# Mutational analysis of a nanobody interface with synaptotagmin

Synaptotagmin target sequence: MIKADPYVKIHLMQNGKRLKKKKTTIKKNTLNPYYNESFSFEVPFEQIQKVQVVVTVLDYDKIGKNDAIGKVFVGYNSTGAELRHWSDMLANPRRPIAQWHTLQVEEEVDAMLAVKK

Starting nanobody (VHH) sequence: DVQLQESGGGSVQAGGSLTLSCTASGLVFDFAFMGWYRQAPGKERELIATILKNSVPSYKDSVQGRFIITRDNTGDNTKSTVTLQMNRLKPEDTAVYYCNTLDLLSGRDTWGQGTRVTVSS

Predicted starting complex, target first:
């Protein structure tokens, strides 16, 4: 049982609330999935300062709950490379910016996303 | 702590122009939005213009094309000045304008004391 059926969920979030959701196709029976997929989010002007883009990699399981392999977010209250990627994106519209991100444990990321001001 | 110094404002006839200025200190400015909110009597405070770093601003639709926000982070990177050039002013632009910073890392907002702008017909 060393195989997985990974896919990626992307949530646009603000203040702990999911605003939009997108997901990739499921790649079957692989530990090294490649996705060449693009998604766009419309963000109202009033929300641009405090939104977060949350990326969750999951293992699809037809029988039970899908398990999160890992999670990361960019945007409001992120840190390090995640915050740098977000700030660079906002400063350079219409220019693709690529960044490596290290997935973190879902529970830890969820705690960070639930932090109230 | 972040300190804000606002200047500019005043009264002008419709069609005129005004320039607001705001200098922030005490913040690492690469990760902070700066900009303006405004509040007309009896209305909620609304974001009208904001800029992260000194490159591309965002505007509320009602001011897009008339207002220009610029940001200058010159010097030792411990100060940042934003300027709001307000052109083709309309009576509905009458409000108190508040300079604001939002530090994305900490989530902290800092507000200026407000600058009154009056546009007469």
């Amino acid at each position: 049982m060393i195989k997985a059926d990974p896919y990626v969920k992307i949530h646009l979030m603000q203040n702990g609330k999911r605003l939009k959701k997108k997901k990739t196709t499921i790649k079957k029976n692989t530990l090294n999935p490649y996705y060449n997929e693009s998604f766009s989010f419309e963000v109202p002007f009033e929300q641009i300062q405090k939104v977060q883009v949350v990326v969750t990699v999951l293992d699809y399981d037809k029988i039970g709950k899908n398990d999160a392999i890992g999670k990361v977010f960019v945007g409001y209250n992120s840190t390090g490379a995640e915050l740098r990627h977000w700030s660079d994106m906002l400063a350079n519209p219409r220019r693709p910016i690529a960044q490596w991100h290290t997935l973190q444990v879902e529970e830890e990321v969820d705690a960070m996303l639930a932090v109230k001001k | 702590d972040v300190q804000l110094q606002e200047s500019g404002g005043g009264s002008v006839q419709a069609g005129g122009s005004l320039t607001l200025s705001c200098t922030a200190s005490g913040l690492v400015f690469d990760f902070a939005f700066m900009g303006w909110y405004r509040q007309a009597p009896g209305k909620e405070r609304e974001l009208i213009a904001t800029i992260l770093k000194n490159s591309v601003p965002s505007y509320k639709d009602s001011v897009q094309g008339r207002f220009i926000i610029t940001r200058d982070n010159t010097g030792d990177n411990t100060k940042s000045t934003v300027t709001l050039q307000m052109n083709r002013l309309k009576p509905e632009d009458t409000a108190v304008y508040y300079c604001n910073t939002l530090d994305l890392l900490s989530g902290r907002d800092t507000w200026g004391q407000g600058t009154r702008v009056t546009v007469s017909s």

The site on the target includes a helical segment bearing Phe45 and Glu46, followed by the loop residues Gln49 and Lys50. It also includes the loop from Gly75 to Ser78 and a helix presenting Leu83, Ser87, Leu90 and Ala91, with Pro93 just beyond. Both chains are numbered sequentially, so nanobody positions do not follow a standard antibody scheme.

In the starting model, the nanobody's CDR1 and CDR2 cover the target's Leu83–Ala91 helix, its framework meets target Phe45, Glu46 and Gln49, and CDR3 reaches target Lys50, Tyr76 and Asn77. Every structure and every verdict on binding here comes from computation, not experiment. Each design is built on and compared with the baseline, the best design up to that point.

## CDR1 and CDR2 along the target helix

V56T scores far below the starting baseline. Val56, in CDR2, rests against target Pro93, whereas the threonine variant cannot be placed reliably on the target. Threonine has much the same shape as valine but replaces a methyl group with a hydroxyl, which may be costly where the side chain touches a nonpolar proline ring. Val56 is retained.

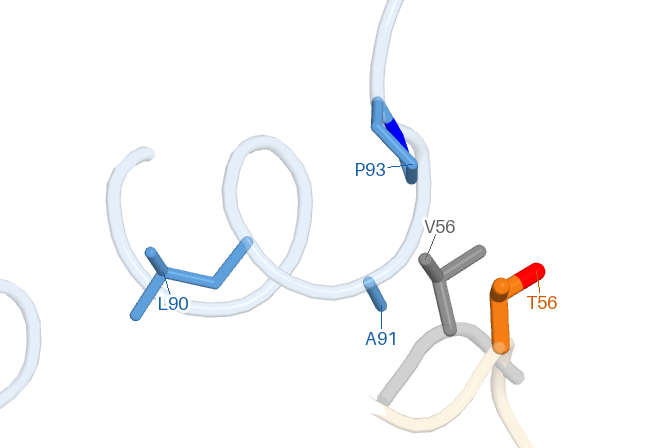
V56T beside target Leu90, Ala91 and Pro93, with the old side chain in gray, the new one in orange and target residues in blue. Here and below, any dashes link polar atoms that lie close in one sampled model; only those that persist from model to model count as bonds in the text.

S55V, at the adjacent CDR2 position, is predicted to be strongly deleterious. The serine lies against target Ala91, and with valine the complex has no dependable model. A branched side chain may be too bulky here, or may disfavor the local loop conformation. The baseline is unchanged.

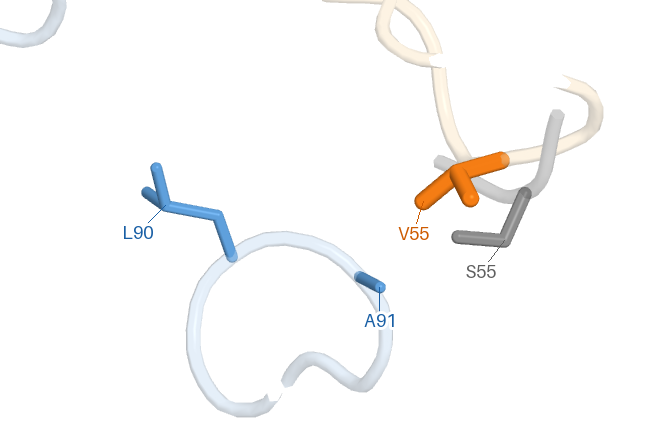
S55V with target Leu90 and Ala91.

The CDR1 mutation F31D scores far below the baseline. Phe31 covers target Leu83 and Ser87, while the aspartate design yields no trustworthy binding geometry. A short, charged side chain is probably a poor substitute for an aromatic ring on this uncharged patch, since burying it means stripping away water. Aspartate is not adopted.

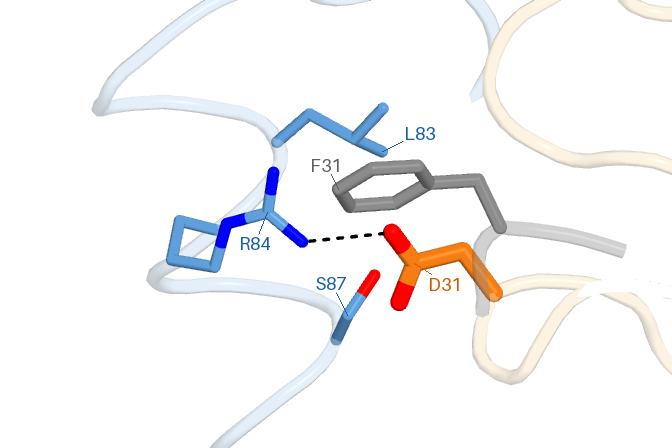
F31D with target Leu83, Arg84 and Ser87.

## The CDRs across the helices and adjoining loops

Y59L and D109A together are predicted to be strongly deleterious. In the baseline, Tyr59 of CDR2 only grazes target Phe45, while Asp109 of CDR3 forms a salt bridge with target Lys50. The double mutant's placement is uncertain. Removal of the charge pair is a plausible cause, but a structural role for the tyrosine cannot be excluded. Neither mutation is kept.

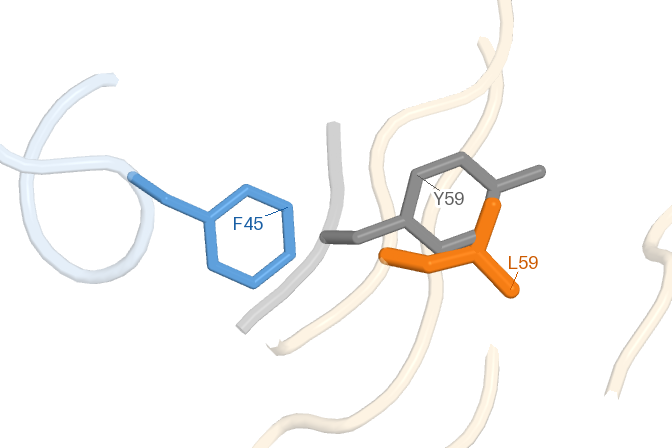
Y59L with target Phe45.

The design combining L52F in CDR2 with G107Q in CDR3 scores above the baseline. Phe52 keeps the leucine's contacts with target Ser87 and Leu90 and extends to Ala91. Gln107 trades the glycine's backbone hydrogen bond to target Tyr76 for packing against Tyr76 and Asn77.

Elsewhere, nanobody Phe31 loses target Leu83, nanobody Leu104 eases off target Tyr76, and the salt bridge from nanobody Lys53 to target Asp88 disappears. The broader coverage by the new side chains appears to outweigh these losses, although their contributions cannot be separated. Both mutations enter the baseline.

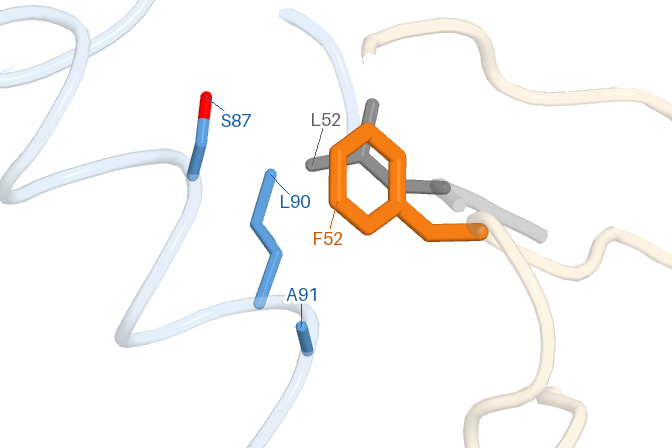
L52F with target Ser87, Leu90 and Ala91.

L104F, in CDR3, scores far below this new baseline. Leu104 makes only glancing contact with target Tyr76, Leu83, Trp86 and Leu90, which might suggest room for a larger residue. The phenylalanine design, however, has no reliable bound arrangement. The space may be the wrong shape for a rigid ring, and leucine stays.

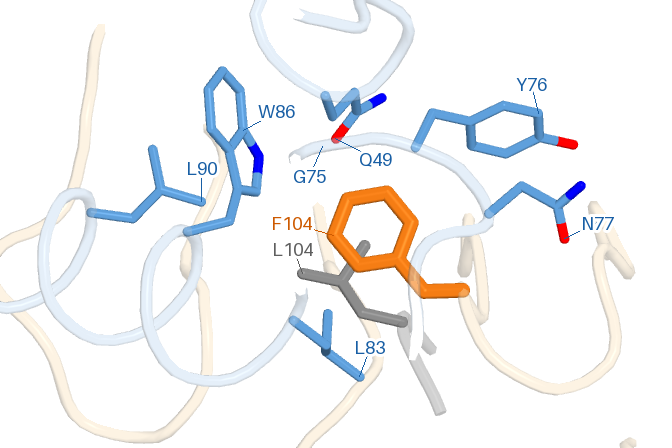
L104F among target residues including Tyr76, Leu83, Trp86 and Leu90.

F31Y is predicted to be beneficial. Both rings lie against target Ser87, so the contacts do not explain the gain. Tyrosine preserves the aromatic surface in CDR1, and its hydroxyl may suit the partly polar surroundings. Tyr31 is carried forward alongside Phe52 and Gln107.

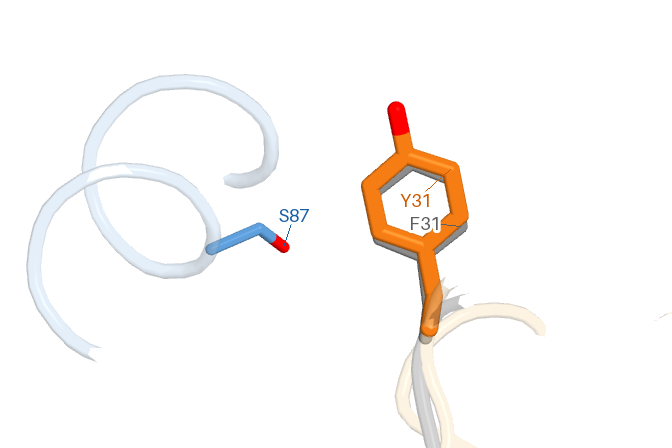
F31Y with target Ser87.

Pairing Y31L with T50A gives a design that scores far below the baseline. Before mutation, Tyr31 rests on target Ser87, and Thr50 of CDR2 touches target Phe45 and hydrogen-bonds to Gln49. Afterward, the model is too uncertain to assign contacts. Losing the aromatic ring, shrinking the threonine or both could be responsible, and the pair is discarded.

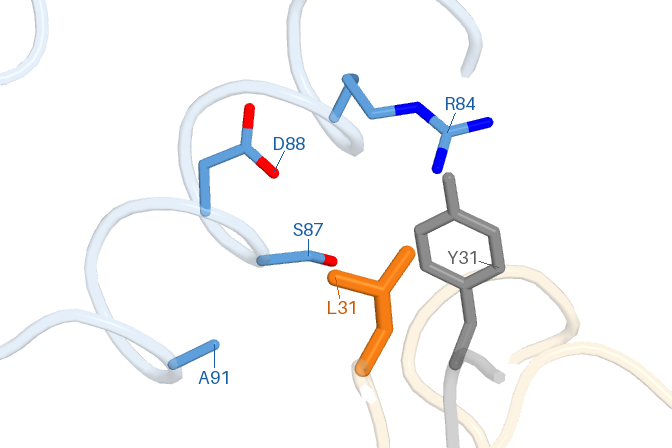
Y31L with target Arg84, Ser87, Asp88 and Ala91.

S58Y, in CDR2, is predicted to be strongly deleterious. Like serine, the tyrosine contacts target Phe45, and it adds a hydrogen bond to the backbone of target Leu90. Hydrogen bonds also appear from nanobody Tyr37 to target Gln49 and from nanobody Gln107 to target Asn77, while nanobody Thr50 loses target Phe45. These changes do not readily account for so large a drop, though the ring may disturb packing around Phe45. Ser58 remains.

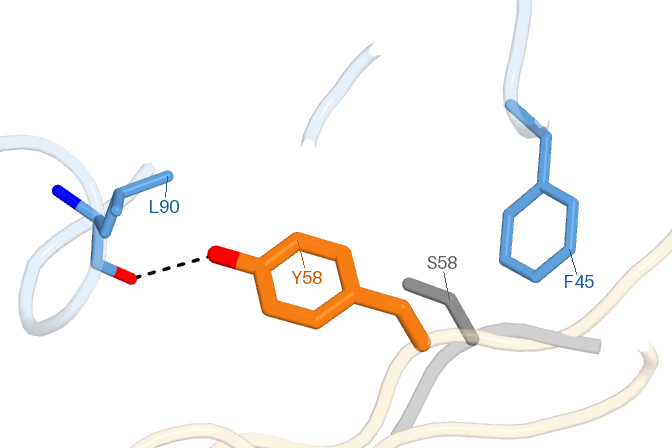
S58Y with target Phe45 and Leu90.

Y31H with L105F scores below the baseline. His31 only brushes target Ser87, where tyrosine sits more fully, and Phe105 in CDR3 contacts target Leu83 as leucine does. Nanobody Lys53 gains contact with target Ala91 and nanobody Gln107 hydrogen-bonds to target Asn77, but nanobody Leu102 loses target Tyr76. Reduced coverage by the smaller, more polar histidine is one possible explanation, although L105F may also contribute. Neither is carried forward.

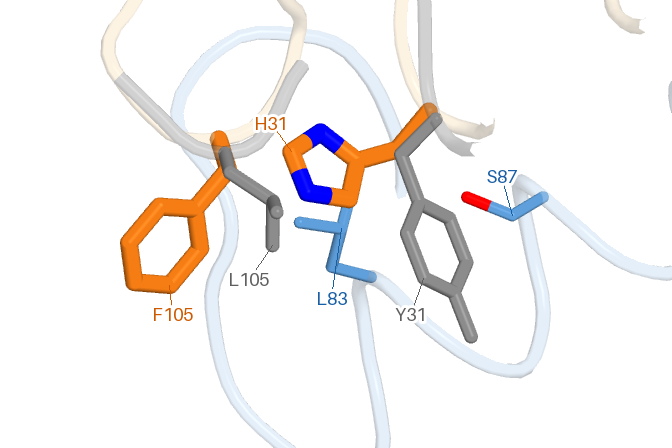
Y31H and L105F with target Leu83 and Ser87.

The CDR2 pair S55A and Y59W is predicted to be neutral. Ala55 keeps the serine's contact with target Ala91, and Trp59, like tyrosine, only skims target Phae45. Nanobody Thr50 loses its contact with that phenylalanine. Set beside S55V, this result suggests that small size matters more than the hydroxyl at position 55, although the backgrounds differ. The baseline stays as it is.

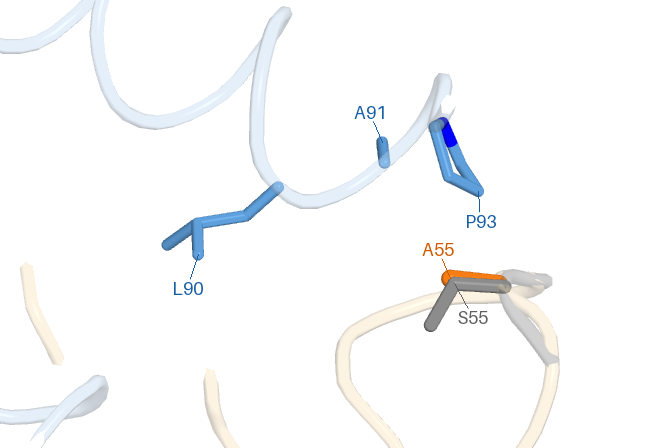
S55A with target Leu90, Ala91 and Pro93.

## The target's Phe45 patch and Gly75–Ser78 loop

T50L combined with Q107W scores above the baseline. Leu50 gives up the threonine's hydrogen bond to target Gln49 and packs against both Phe45 and Gln49, while framework Tyr37 supplies a hydrogen bond to that glutamine. In this baseline, Gln107 lies against target Asn77 alone. Trp107 spreads over target Gly75, Tyr76, Asn77, Leu83 and Lys117 and hydrogen-bonds to the backbone of Ser78.

An indole offers a broad flat face and an NH donor, which plausibly suits a loop with accessible backbone. Nanobody Leu102 loses target Tyr76, but the pair is favorable overall, and both mutations join the baseline.

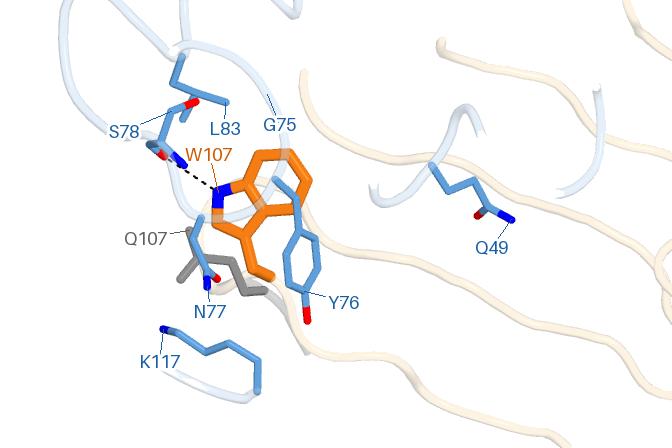
Q107W with the target's Gly75–Ser78 loop, Gln49, Leu83 and Lys117.

S58Y with W107Q is predicted to be strongly deleterious. The design replaces the serine next to target Phase45 and removes the tryptophan that spans the target's Gly75–Ser78 loop, and no credible docking results. Because S58Y is already damaging alone in an earlier baseline, the drop cannot be assigned specifically to loss of the indole. Ser58 and Trp107 are retained.

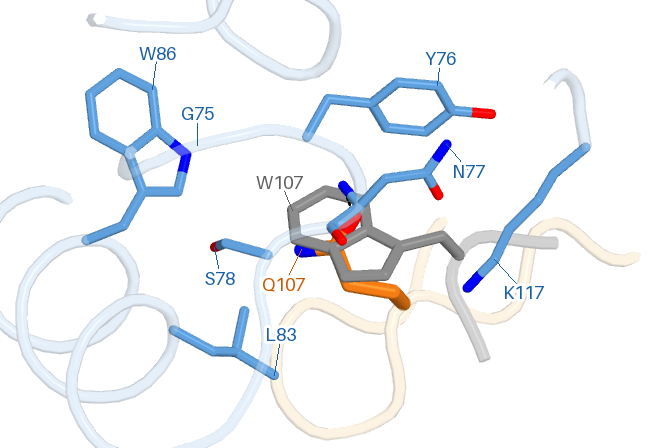
W107Q with the target's Gly75–Ser78 loop, Leu83, Trp86 and Lys117.

A design carrying L50N and S106D scores far below the baseline. Asn50 still touches target Phe45 but lacks the leucine's contact with Gln49. In CDR3, Asp106 makes a backbone hydrogen bond to target Lys117, which serine scarcely reaches. Nanobody Tyr37 loses its hydrogen bond to target Gln49, and target Lys50 loses both its packing with nanobody Leu102 and its salt bridge with nanobody Asp109. The loosening in this region probably outweighs the new bond, though either mutation could cause it. Both are dropped.

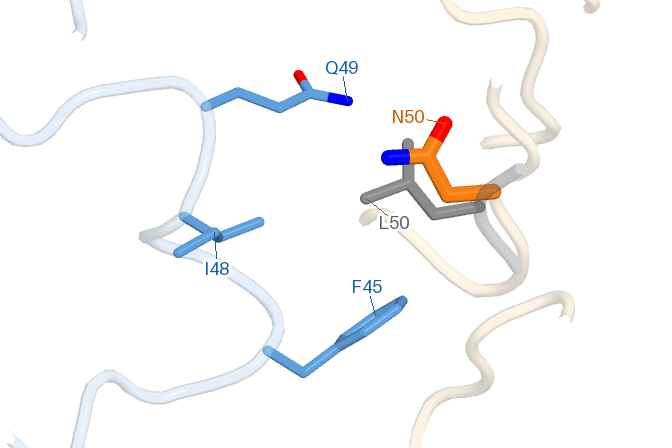
L50N with target Phe45, Ile48 and Gln49.

For S58Y with D109E, the predicted effect is strongly deleterious. Tyr58 keeps the serine's contact with target Phae45, but Glu109 finds no stable partner in place of the aspartate's salt bridge to target Lys50. The hydrogen bond from nanobody Tyr37 to target Gln49 is lost, as is the packing of nanobody Leu102 against target Lys50. Side-chain length may matter as well as charge at position 109, but S58Y could account for the drop by itself. The baseline is retained.

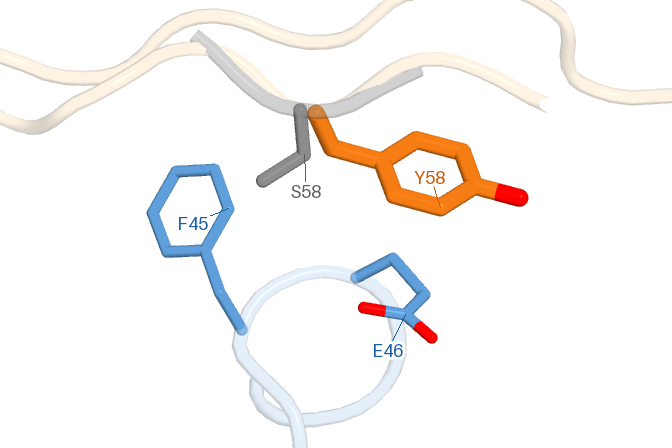
S58Y with target Phe45 and Glu46, with the previous nanobody superimposed on the new pose.

The reversion L50T scores below the baseline. Threonine keeps contact with target Phe45 and replaces the leucine's packing against Gln49 with a hydrogen bond. Meanwhile, nanobody Tyr37 loses its own bond to that glutamine, and nanobody Leu102 loses target Lys50. This single mutation isolates a predicted benefit of leucine, which may fill the space better while leaving the glutamine available to Tyr37. Leu50 stays.

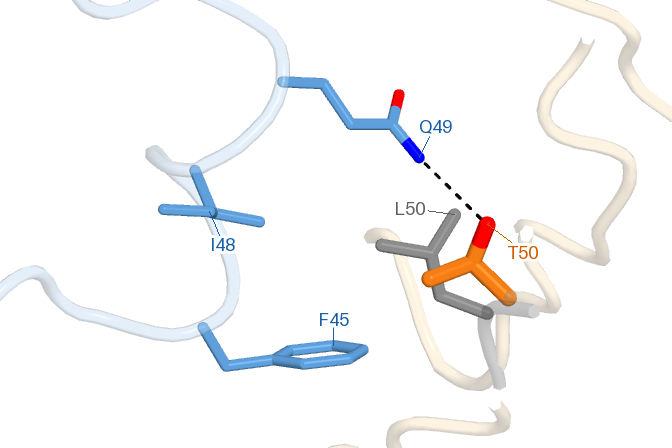
L50T with target Phe45, Ile48 and Gln49.

## The CDR2 edge

V56T, made on the current baseline, is predicted to be neutral. Neither valine nor threonine holds a persistent contact with the target in this background. The same mutation is strongly deleterious in the starting design, where valine touches target Pro93, so the hydroxyl appears to be tolerated once that contact is absent. The mutation is not adopted.

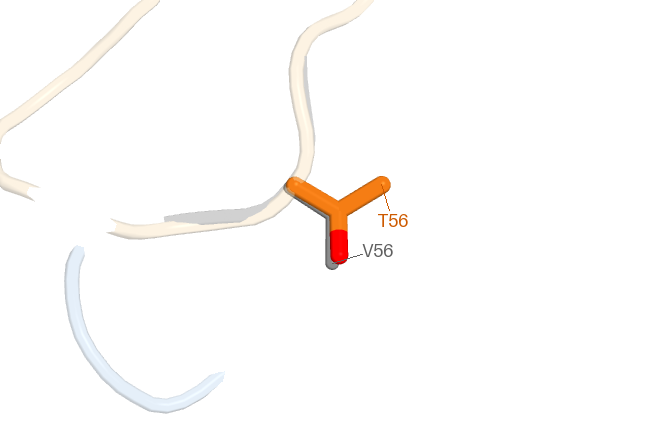
V56T, with no target residue near enough to be drawn.

## The interface as a whole

The best design carries F31Y, T50L, L52F and G107W, with position 107 changed by way of glutamine. It scores far above the starting design, and its interface is predicted with confidence.

Best design sequence: DVQLQESGGGSVQAGGSLTLSCTASGLVFDYAFMGWYRQAPGKERELIALIFKNSVPSYKDSVQGRFIITRDNTGDNTKSTVTLQMNRLKPEDTAVYYCNTLDLLSWRDTWGQGTRVTVSS

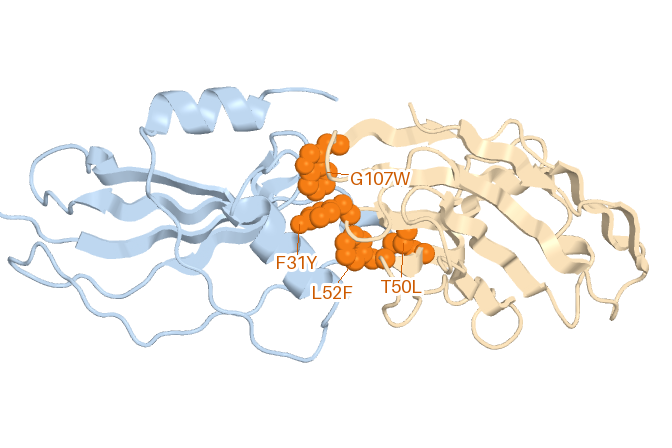
The complete final complex, with the target in pale blue, the nanobody in pale orange and the side chains that differ from the start as orange spheres.

Along the target's Leu83–Ala91 helix, the predictions favor aromatic coverage. Nanobody Tyr31 lies on target Leu83 and Ser87 and is preferred to phenylalanine in a direct comparison. Nanobody Phe52 covers target Ser87, Leu90 and Ala91, although its support comes from a double mutation. A small residue, serine or alanine, suits nanobody position 55 beside target Ala91.

Around target Phe45 and Gln49, the favored arrangement has a nonpolar leucine at nanobody position 50, a small serine at 58 and a hydrogen bond from Tyr37. Nanobody Phe33, Leu47 and Leu102 add packing, and nanobody Lys60 pairs with target Glu46, though none of these four is varied. The best model also keeps the salt bridge from nanobody Asp109 to target Lys50. On the target's Gly75–Ser78 loop, it uses a tryptophan at nanobody position 107 for broad packing and a hydrogen bond to the backbone, with its benefit assessed only jointly with Leu50.

The predictions disfavor aspartate at nanobody position 31, valine at 55, tyrosine at 58 and phenylalanine at 104, as well as threonine at 56 when that position meets target Pro93. Replacing Asp109 also looks risky, on evidence from paired mutations. Extra bulk or a new hydrogen bond is not enough in itself: the models favor side chains that fit the local surface while preserving the contacts around target Gln49 and Lys50.